Researcher: The binder covers a surface made of a helix, strand segments and neighbouring loops on a putative Se/S carrier protein-like domain-containing protein from Anaerocolumna.

The target sequence, possibly a single domain of that protein, is: MDYYLITFSSTHAAMAAQKFLKDKIHFYVMPTLREISNSCGISLKINDSAYEEIMEAIKDFPINHGMYKIYLITPSEIKVMN

The starting design, a 94-residue minibinder, is: LSEEEIEEAVFRARTIARERGYDDPEVRAFVRRYRRFLRFINENGLASELGFDASSRKKLEFFFDLFIQTIENDPDISFEDLLEIFVDAWANNQ

Modelled complex:
Amino acid sequence: MDYYLITFSSTHAAMAAQKFLKDKIHFYVMPTLREISNSCGISLKINDSAYEEIMEAIKDFPINHGMYKIYLITPSEIKVMN
Amino acid sequence: LSEEEIEEAVFRARTIARERGYDDPEVRAFVRRYRRFLRFINENGLASELGFDASSRKKLEFFFDLFIQTIENDPDISFEDLLEIFVDAWANNQ
Repeated sequence: MDYYLITFSSTHAAMAAQKFLKDKIHFYVMPTLREISNSCGISLKINDSAYEEIMEAIKDFPINHGMYKIYLITPSEIKVMN
Repeated sequence: LSEEEIEEAVFRARTIARERGYDDPEVRAFVRRYRRFLRFINENGLASELGFDASSRKKLEFFFDLFIQTIENDPDISFEDLLEIFVDAWANNQ
């Protein structure tokens, strides 16, 4: 089953994002996939929203855009979307 | 959490850390810090609110993986911030 994963470059960015997104989009917290490097260990899994909805939800989050990445996770690949 | 439950969680955490490929010094350091964190959770009266269940391997694996991944990437994180992460993760995952 395909899903999106939002990863963060710092723990505090991940904590702030959870609070910011809590009332904007549905997500699950999970440990970051070990295949993903240069990321803190906390990620947000989203399996019921389109990429465009995720981008709309996070666009006003007051953080440098380089502090997070959005991946499409499929059985065959991990693809950077932003 | 009883002392028995903490030690069971720590024993299983040791097993998980070895399965993840950490060496003996790393495993001992992670486990020692995890034990202190579990006691901290207990002192703040939040163990039951987190749904902590020492008998469930799946739940232990989730919490310990989150613990390891967090402190590996933020080794100076306070227990207060770490607890906030766990509480938020549990609440968001319900």

How do they meet?

Modeller: All structures and outcomes here come from computation, with nothing measured. Binder helix 4 lies against target Pro31 and reaches target Arg34, Cys40 and Gly41. Binder helix 5 covers target Met15, Val29 and Ile42, with polar contacts around that hydrophobic patch.

Researcher: Taking the starting design as the current lead, what do the binder mutations Leu66Phe + Asp81Ser do?

Modeller: That candidate scores far below it. In the lead, binder Leu66 in helix 4 rests on target Pro31, while binder Asp81 in helix 5 hydrogen-bonds to target His12 and touches target Met15. The candidate has no reliable placement on the target, so its contacts are unknown. Either crowding by the ring or loss of the carboxylate could be responsible.

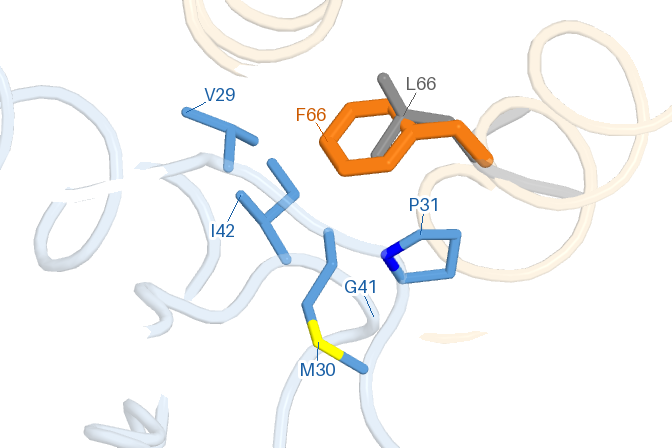
Leu66Phe overlaid on the lead's pose near target Val29 and Pro31, with the old side chain gray, the new one orange and target residues blue. Here and below, any dashes link polar atoms that lie close in one sampled model; the description keeps to bonds found in a majority of the models.

Researcher: What about Gln69Ala + Asn73Val, both in helix 4?

Modeller: It also scores far below the lead. Binder Gln69 hydrogen-bonds to target Arg34 and the backbone of target Thr32, and binder Asn73 sits against target Cys40. Neither new side chain can hydrogen-bond, which may suit these loops poorly, though there is no dependable complex to inspect.

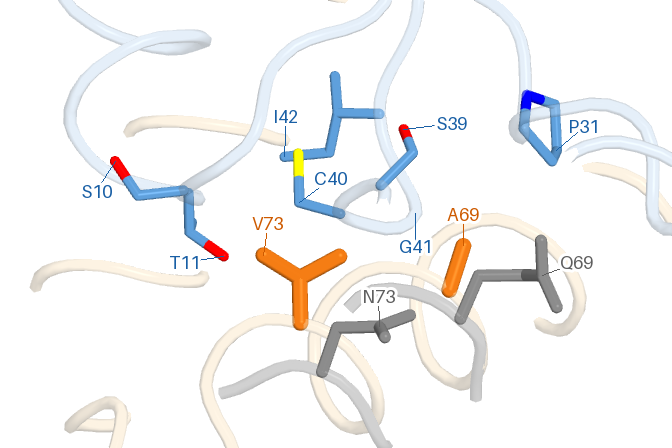
Gln69Ala + Asn73Val superimposed on the lead's pose, with target Pro31, Cys40 and Gly41.

Researcher: And Asn73Asp + Asn92Val?

Modeller: This pair falls far below the lead, and its docking is uncertain. It puts a negative charge beside target Cys40 and removes the helix 5 amide that hydrogen-bonds to target Gln18. The two effects cannot be separated.

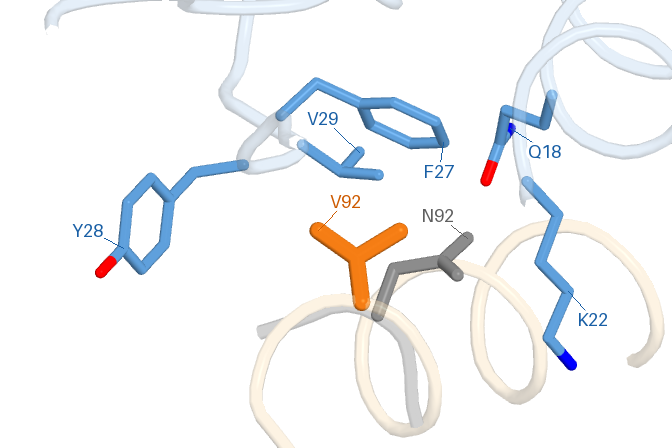
Asn92Val placed on the lead's pose beside target Gln18 and Phe27.

Researcher: How does Asp81Ser + Asn93Gly fare?

Modeller: Far below the lead, with no settled binding mode. Binder Asn93, at the end of helix 5, lies against target Tyr28 and Val29 and hydrogen-bonds to the latter's backbone. Glycine removes that side chain and may fray the helix, while serine may fall short of target His12.

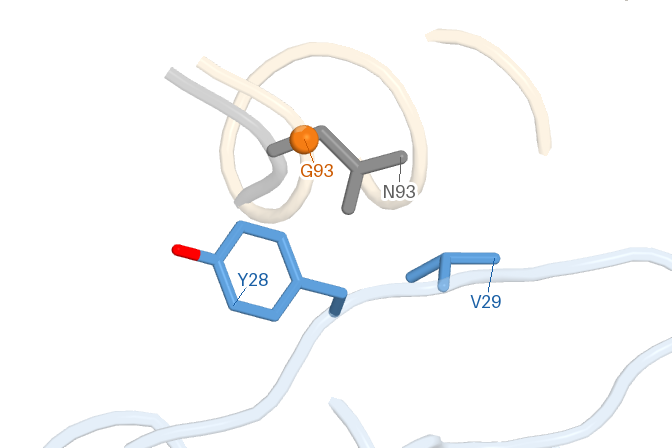
Asn93Gly overlaid on the lead's pose next to target Tyr28 and Val29.

Researcher: What happens with Ala91Glu + Asn92Gln?

Modeller: It scores above the starting design and becomes the current lead. Binder Gln92 gives up asparagine's hydrogen bond to target Gln18 for one to the backbone of target Phe27, keeps touching that residue, and reaches target Val29. The extra methylene plausibly brings the amide to the strand. Binder Glu91 only grazes target Lys22, where alanine had no stable contact, but it may contribute too.

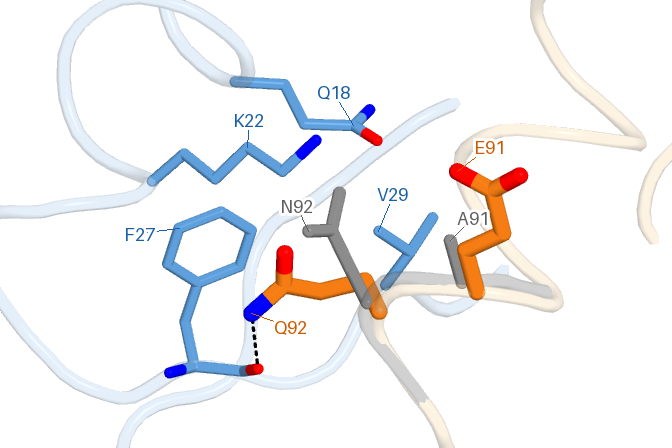
Ala91Glu + Asn92Gln with target Gln18, Lys22, Phe27 and Val29.

Researcher: On that background, what about Gln69Glu + Asn93His?

Modeller: The candidate scores far below the new lead and cannot be placed with confidence. Glutamate lacks the amide donor that binder Gln69 may use at the backbone of target Thr32. Histidine may be unable to reproduce binder Asn93's hydrogen bond to the backbone of target Val29.

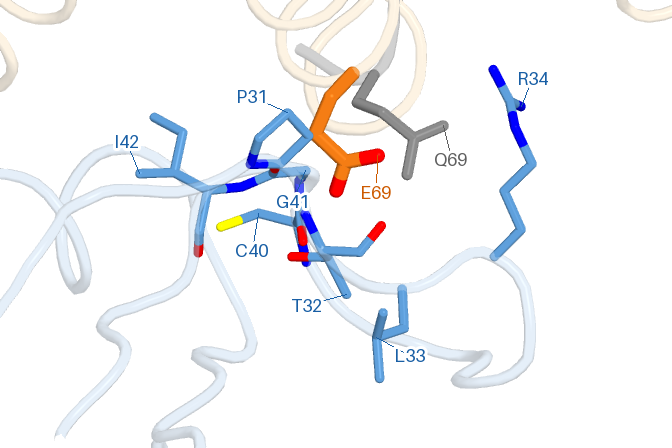
Gln69Glu superimposed on the lead's pose near target Pro31, Thr32 and Arg34.

Researcher: What comes of Thr70Trp + Asn73Asp?

Modeller: A score far below the lead. Binder Thr70 in helix 4 only brushes target Gly41 and Ile42, but a light contact need not mean room for an indole ring. Aspartate again replaces the neutral amide beside target Cys40. Without a trustworthy complex, both remain suspects.

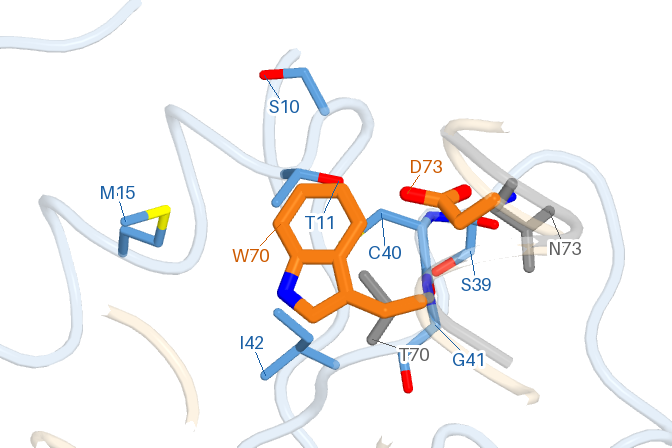
Thr70Trp + Asn73Asp placed on the lead's pose by target Cys40, Gly41 and Ile42.

Researcher: And Asp81Val + Ile85Asp, in helix 5?

Modeller: That lands far below the lead, with its position unresolved. Binder Ile85 nestles against target Met15 and Ile42, and binder Asp81 touches the same methionine. Burying a carboxylate in this hydrophobic patch is probably costly, although the valine may also matter.

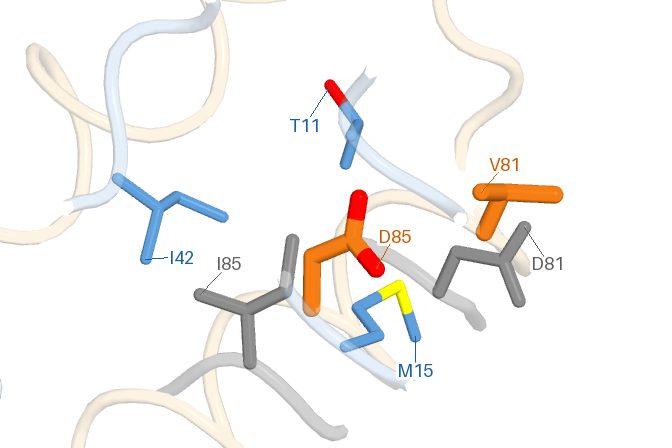
Asp81Val + Ile85Asp overlaid on the lead's pose with target Thr11, Met15 and Ile42.

Researcher: How about Arg20Asp + Asn73Arg?

Modeller: This one scores above the lead, and both mutations carry forward. Binder Arg20 in helix 1 sits near the likewise positive target Arg34, and aspartate removes that pairing while making little contact itself. Where asparagine only touches target Cys40, binder Arg73 also meets target Thr32 and hydrogen-bonds to the backbones of target Leu33, Ile36 and Ser39, plus that serine's side chain. Binder Gln69 loses its hydrogen bonds to target Thr32 and Arg34. The new network, reduced repulsion or both presumably outweigh that loss.

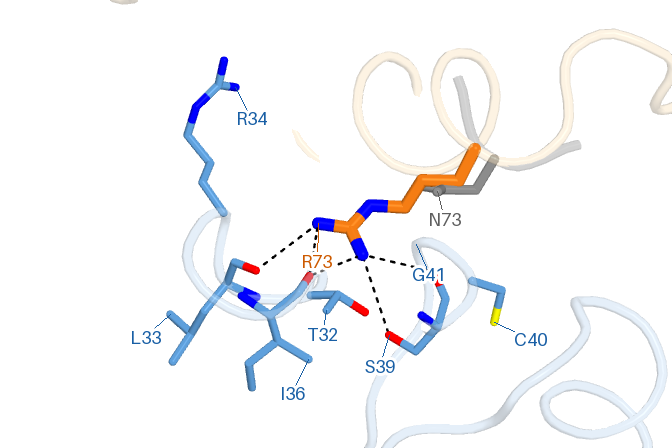
Asn73Arg among target Thr32, Leu33, Ile36, Ser39 and Cys40.

Researcher: What does Leu66Tyr + Ile85Ala give?

Modeller: It scores far below the current lead, with no convincing arrangement of the chains. Tyrosine may be too bulky where leucine meets target Pro31, and alanine would likely leave a gap where isoleucine covers target Met15 and Ile42.

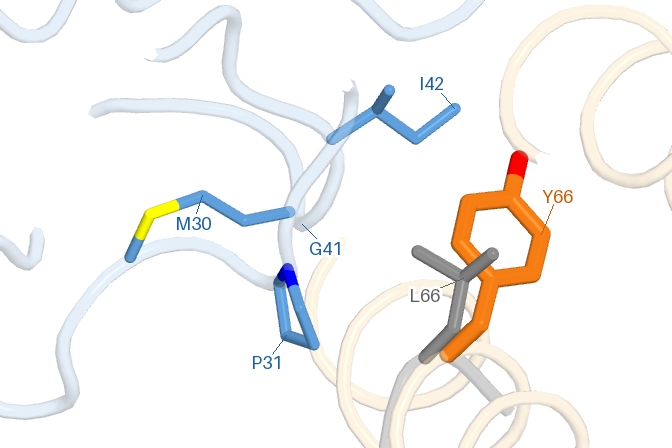
Leu66Tyr superimposed on the lead's pose near target Met30 and Pro31.

Researcher: And Leu66Ser + Ala89Leu?

Modeller: The result is far below the lead, and the docking is unreliable. Serine offers target Pro31 much less nonpolar surface than leucine does. Binder Ala89 in helix 5 already touches target Val29, so a larger residue could push the helix away.

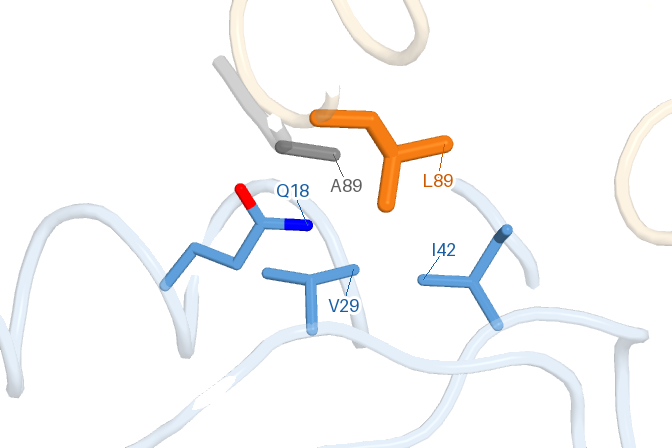
Ala89Leu with target Gln18, Val29 and Ile42.

Researcher: Where does Glu84Phe + Gln92Ser come out?

Modeller: Far below the lead. In helix 5, binder Phe84 keeps glutamate's contact with target Met15 but loses the salt bridge to target Lys19. Binder Ser92 hydrogen-bonds to target Gln18 and gives up glutamine's contacts with target Phe27 and Val29. Other contacts disappear too, including binder Ile85 against target Met15 and binder Gln69 against target Gly41, which suggests a wider shift in fit.

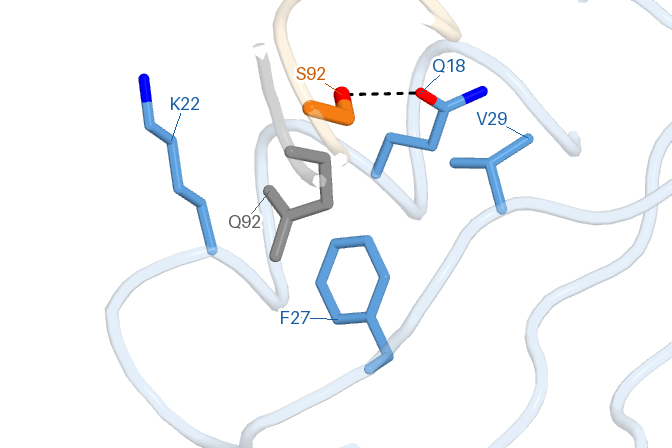
Gln92Ser beside target Gln18, Phe27 and Val29.

Researcher: What about Asp20Ala + Gln92Arg?

Modeller: It scores far below the lead and yields no clear placement. Alanine replaces a residue in only faint contact with target Arg34. Arginine replaces the amide bonded to the backbone of target Phe27 and brings positive charge near target Lys22. That looks more disruptive, but this pair cannot establish it.

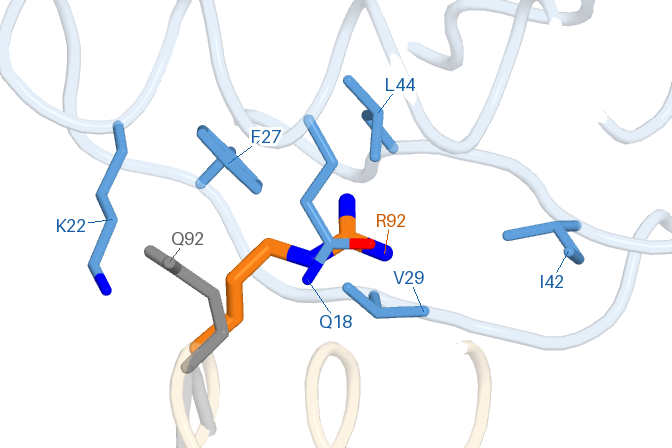
Gln92Arg placed on the lead's pose near target Lys22, Phe27 and Val29.

Researcher: How does Gln69Glu + Asp74Gln compare?

Modeller: It drops far below the lead, leaving the bound geometry uncertain. Binder Gln69 now lies against target Pro31, Arg34 and Gly41, where a partly buried charge may be unwelcome despite the arginine. Binder Asp74, in the loop after helix 4, hydrogen-bonds to target Thr11, and a longer side chain may miss that partner.

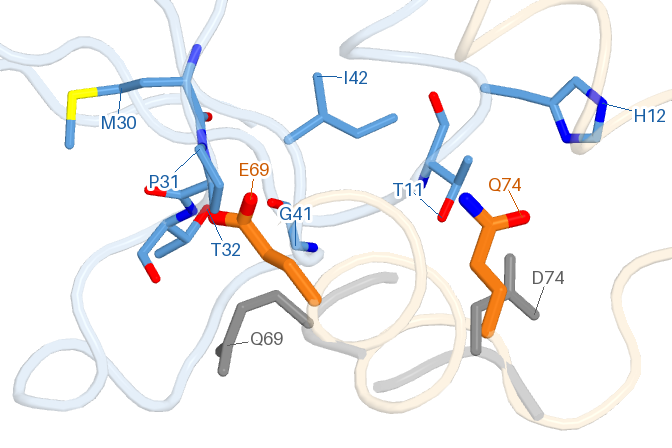
Gln69Glu + Asp74Gln overlaid on the lead's pose with target Thr11, Pro31 and Gly41.

Researcher: And Phe62Met + Thr70Asn, in helix 4?

Modeller: This candidate also scores far below the lead, without a credible complex. Methionine replaces a rigid ring resting on target Pro31, and asparagine alters a marginal contact with target Gly41 and Ile42. Those contacts do not readily explain so large a fall.

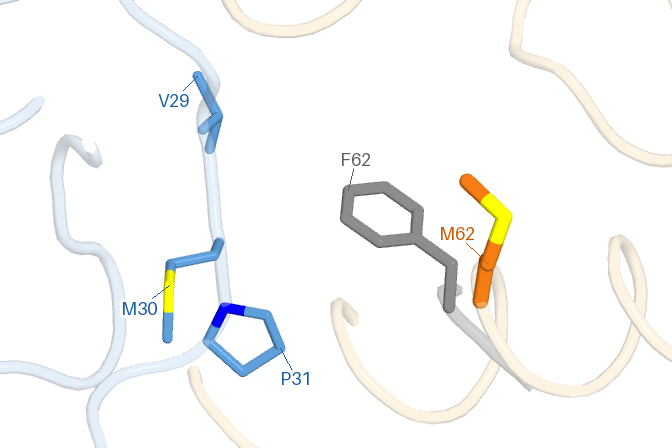
Phe62Met superimposed on the lead's pose by target Val29, Met30 and Pro31.

Researcher: What happens with Gln92Leu + Asn93Gly?

Modeller: Its score is far below the lead's. Binder Gln92 and Asn93 hydrogen-bond to the backbones of target Phe27 and Val29, respectively. Removing both amides plausibly releases the end of helix 5 from the strand, though the model is too uncertain to show it.

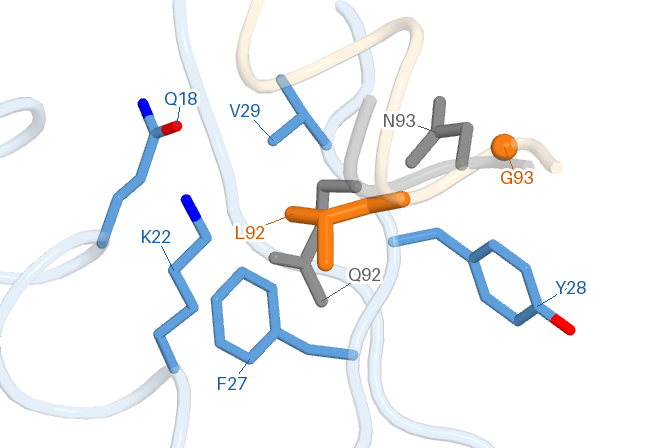
Gln92Leu + Asn93Gly alongside target Phe27, Tyr28 and Val29.

Researcher: How about Gln69Ser + Asp88Met?

Modeller: It scores above the current lead and replaces it. Binder Ser69 keeps contact with target Pro31 and Gly41, lets go of target Arg34, and gains a hydrogen bond to the glycine's backbone. In helix 5, binder Met88 leans on target Gln18, where aspartate made a hydrogen bond through its own backbone.

Binder Phe62, Leu66 and Thr70 also gain packing against target Met30, Val29 and Ile42, respectively, while binder Tyr22 and Asp65 lose theirs against target Arg34 and Pro31. The smaller serine may let helix 4 settle differently, but neither mutation can take sole credit.

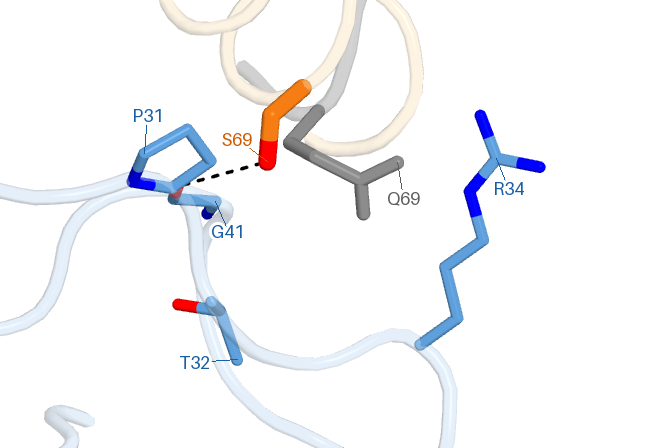
Gln69Ser with target Pro31, Thr32, Arg34 and Gly41.

Researcher: What does Leu50Val + Asp65Arg do?

Modeller: The pair scores above the lead, so both are kept. Binder position 50, in helix 3, has no persistent target contact with either side chain, and binder position 65, in helix 4, just skims target Pro31 before and after. Binder Met88 gains contact with target Met15, while binder Phe62 and Leu66 lose target Met30 and Val29. These shifts offer no clear explanation for the gain.

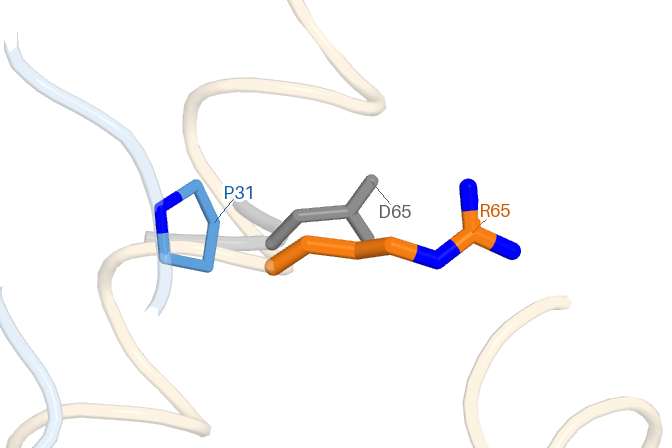
Asp65Arg next to target Pro31.

Researcher: And Val10Ile + Ala17Gly, in helix 1?

Modeller: That scores about level with the current lead, which stays as it is. Neither position makes lasting contact with the target before or after, consistent with the lack of change.

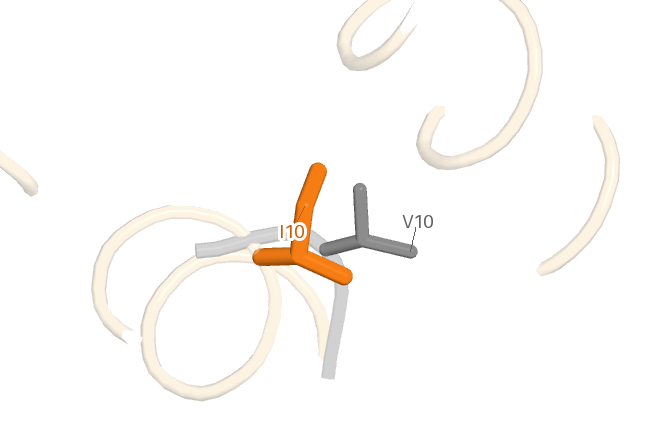
Val10Ile, with no target residue near enough to be drawn.

Researcher: Which design comes out best overall?

Modeller: The one carrying Arg20Asp + Leu50Val + Asp65Arg + Gln69Ser + Asn73Arg + Asp88Met + Ala91Glu + Asn92Gln. It scores far above the start, and its interface is predicted with confidence.

Its sequence is: LSEEEIEEAVFRARTIAREDGYDDPEVRAFVRRYRRFLRFINENGLASEVGFDASSRKKLEFFFRLFISTIERDPDISFEDLLEIFVMAWEQNQ

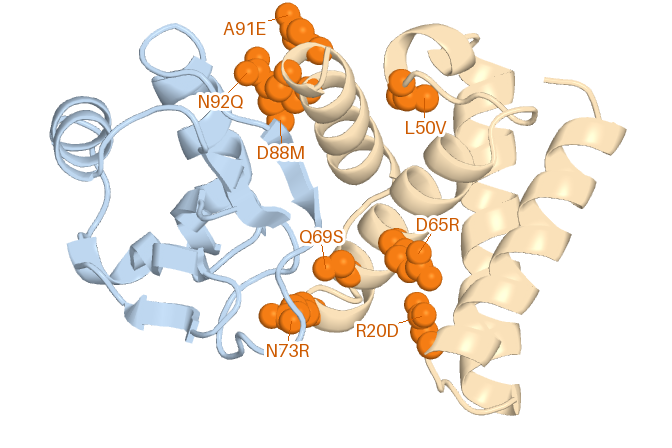
The whole final complex, with the target pale blue, the binder pale orange and side chains that differ from the start as orange spheres.

Researcher: So what does this target want from a binder?

Modeller: The predictions favor a closely fitted nonpolar centre: binder Leu66 on target Pro31, binder Ile85 on target Met15 and Ile42, and a small binder Ala89 against target Val29. Beside it, flexible binder Met88 spans target Met15, Gln18 and Lys19.

Around that centre, they favor polar side chains that reach the target's backbone. Long binder Arg73 bonds to target Ile36 and Ser39, short binder Ser69 to target Gly41, and binder Asn93 to target Val29. Binder Gln92 lies on target Phe27 and Val29, though its earlier hydrogen bond is absent from the final model. At the rim, binder Asp74, Asp81 and Glu84 pair with target Thr11, His12 and Lys19, while binder Tyr22 and the backbone of binder Asp20 hydrogen-bond to target Arg34.

Because every candidate changes two residues, advice on any single binder position is an inference. With that limit, the predictions favor avoiding aromatics or serine at 66, aspartate or alanine at 85, bulk at 70 or 89, and acids at 69 or 73. They favor keeping the rim carboxylates, along with glutamine at 92 and asparagine at 93 against the target's strand.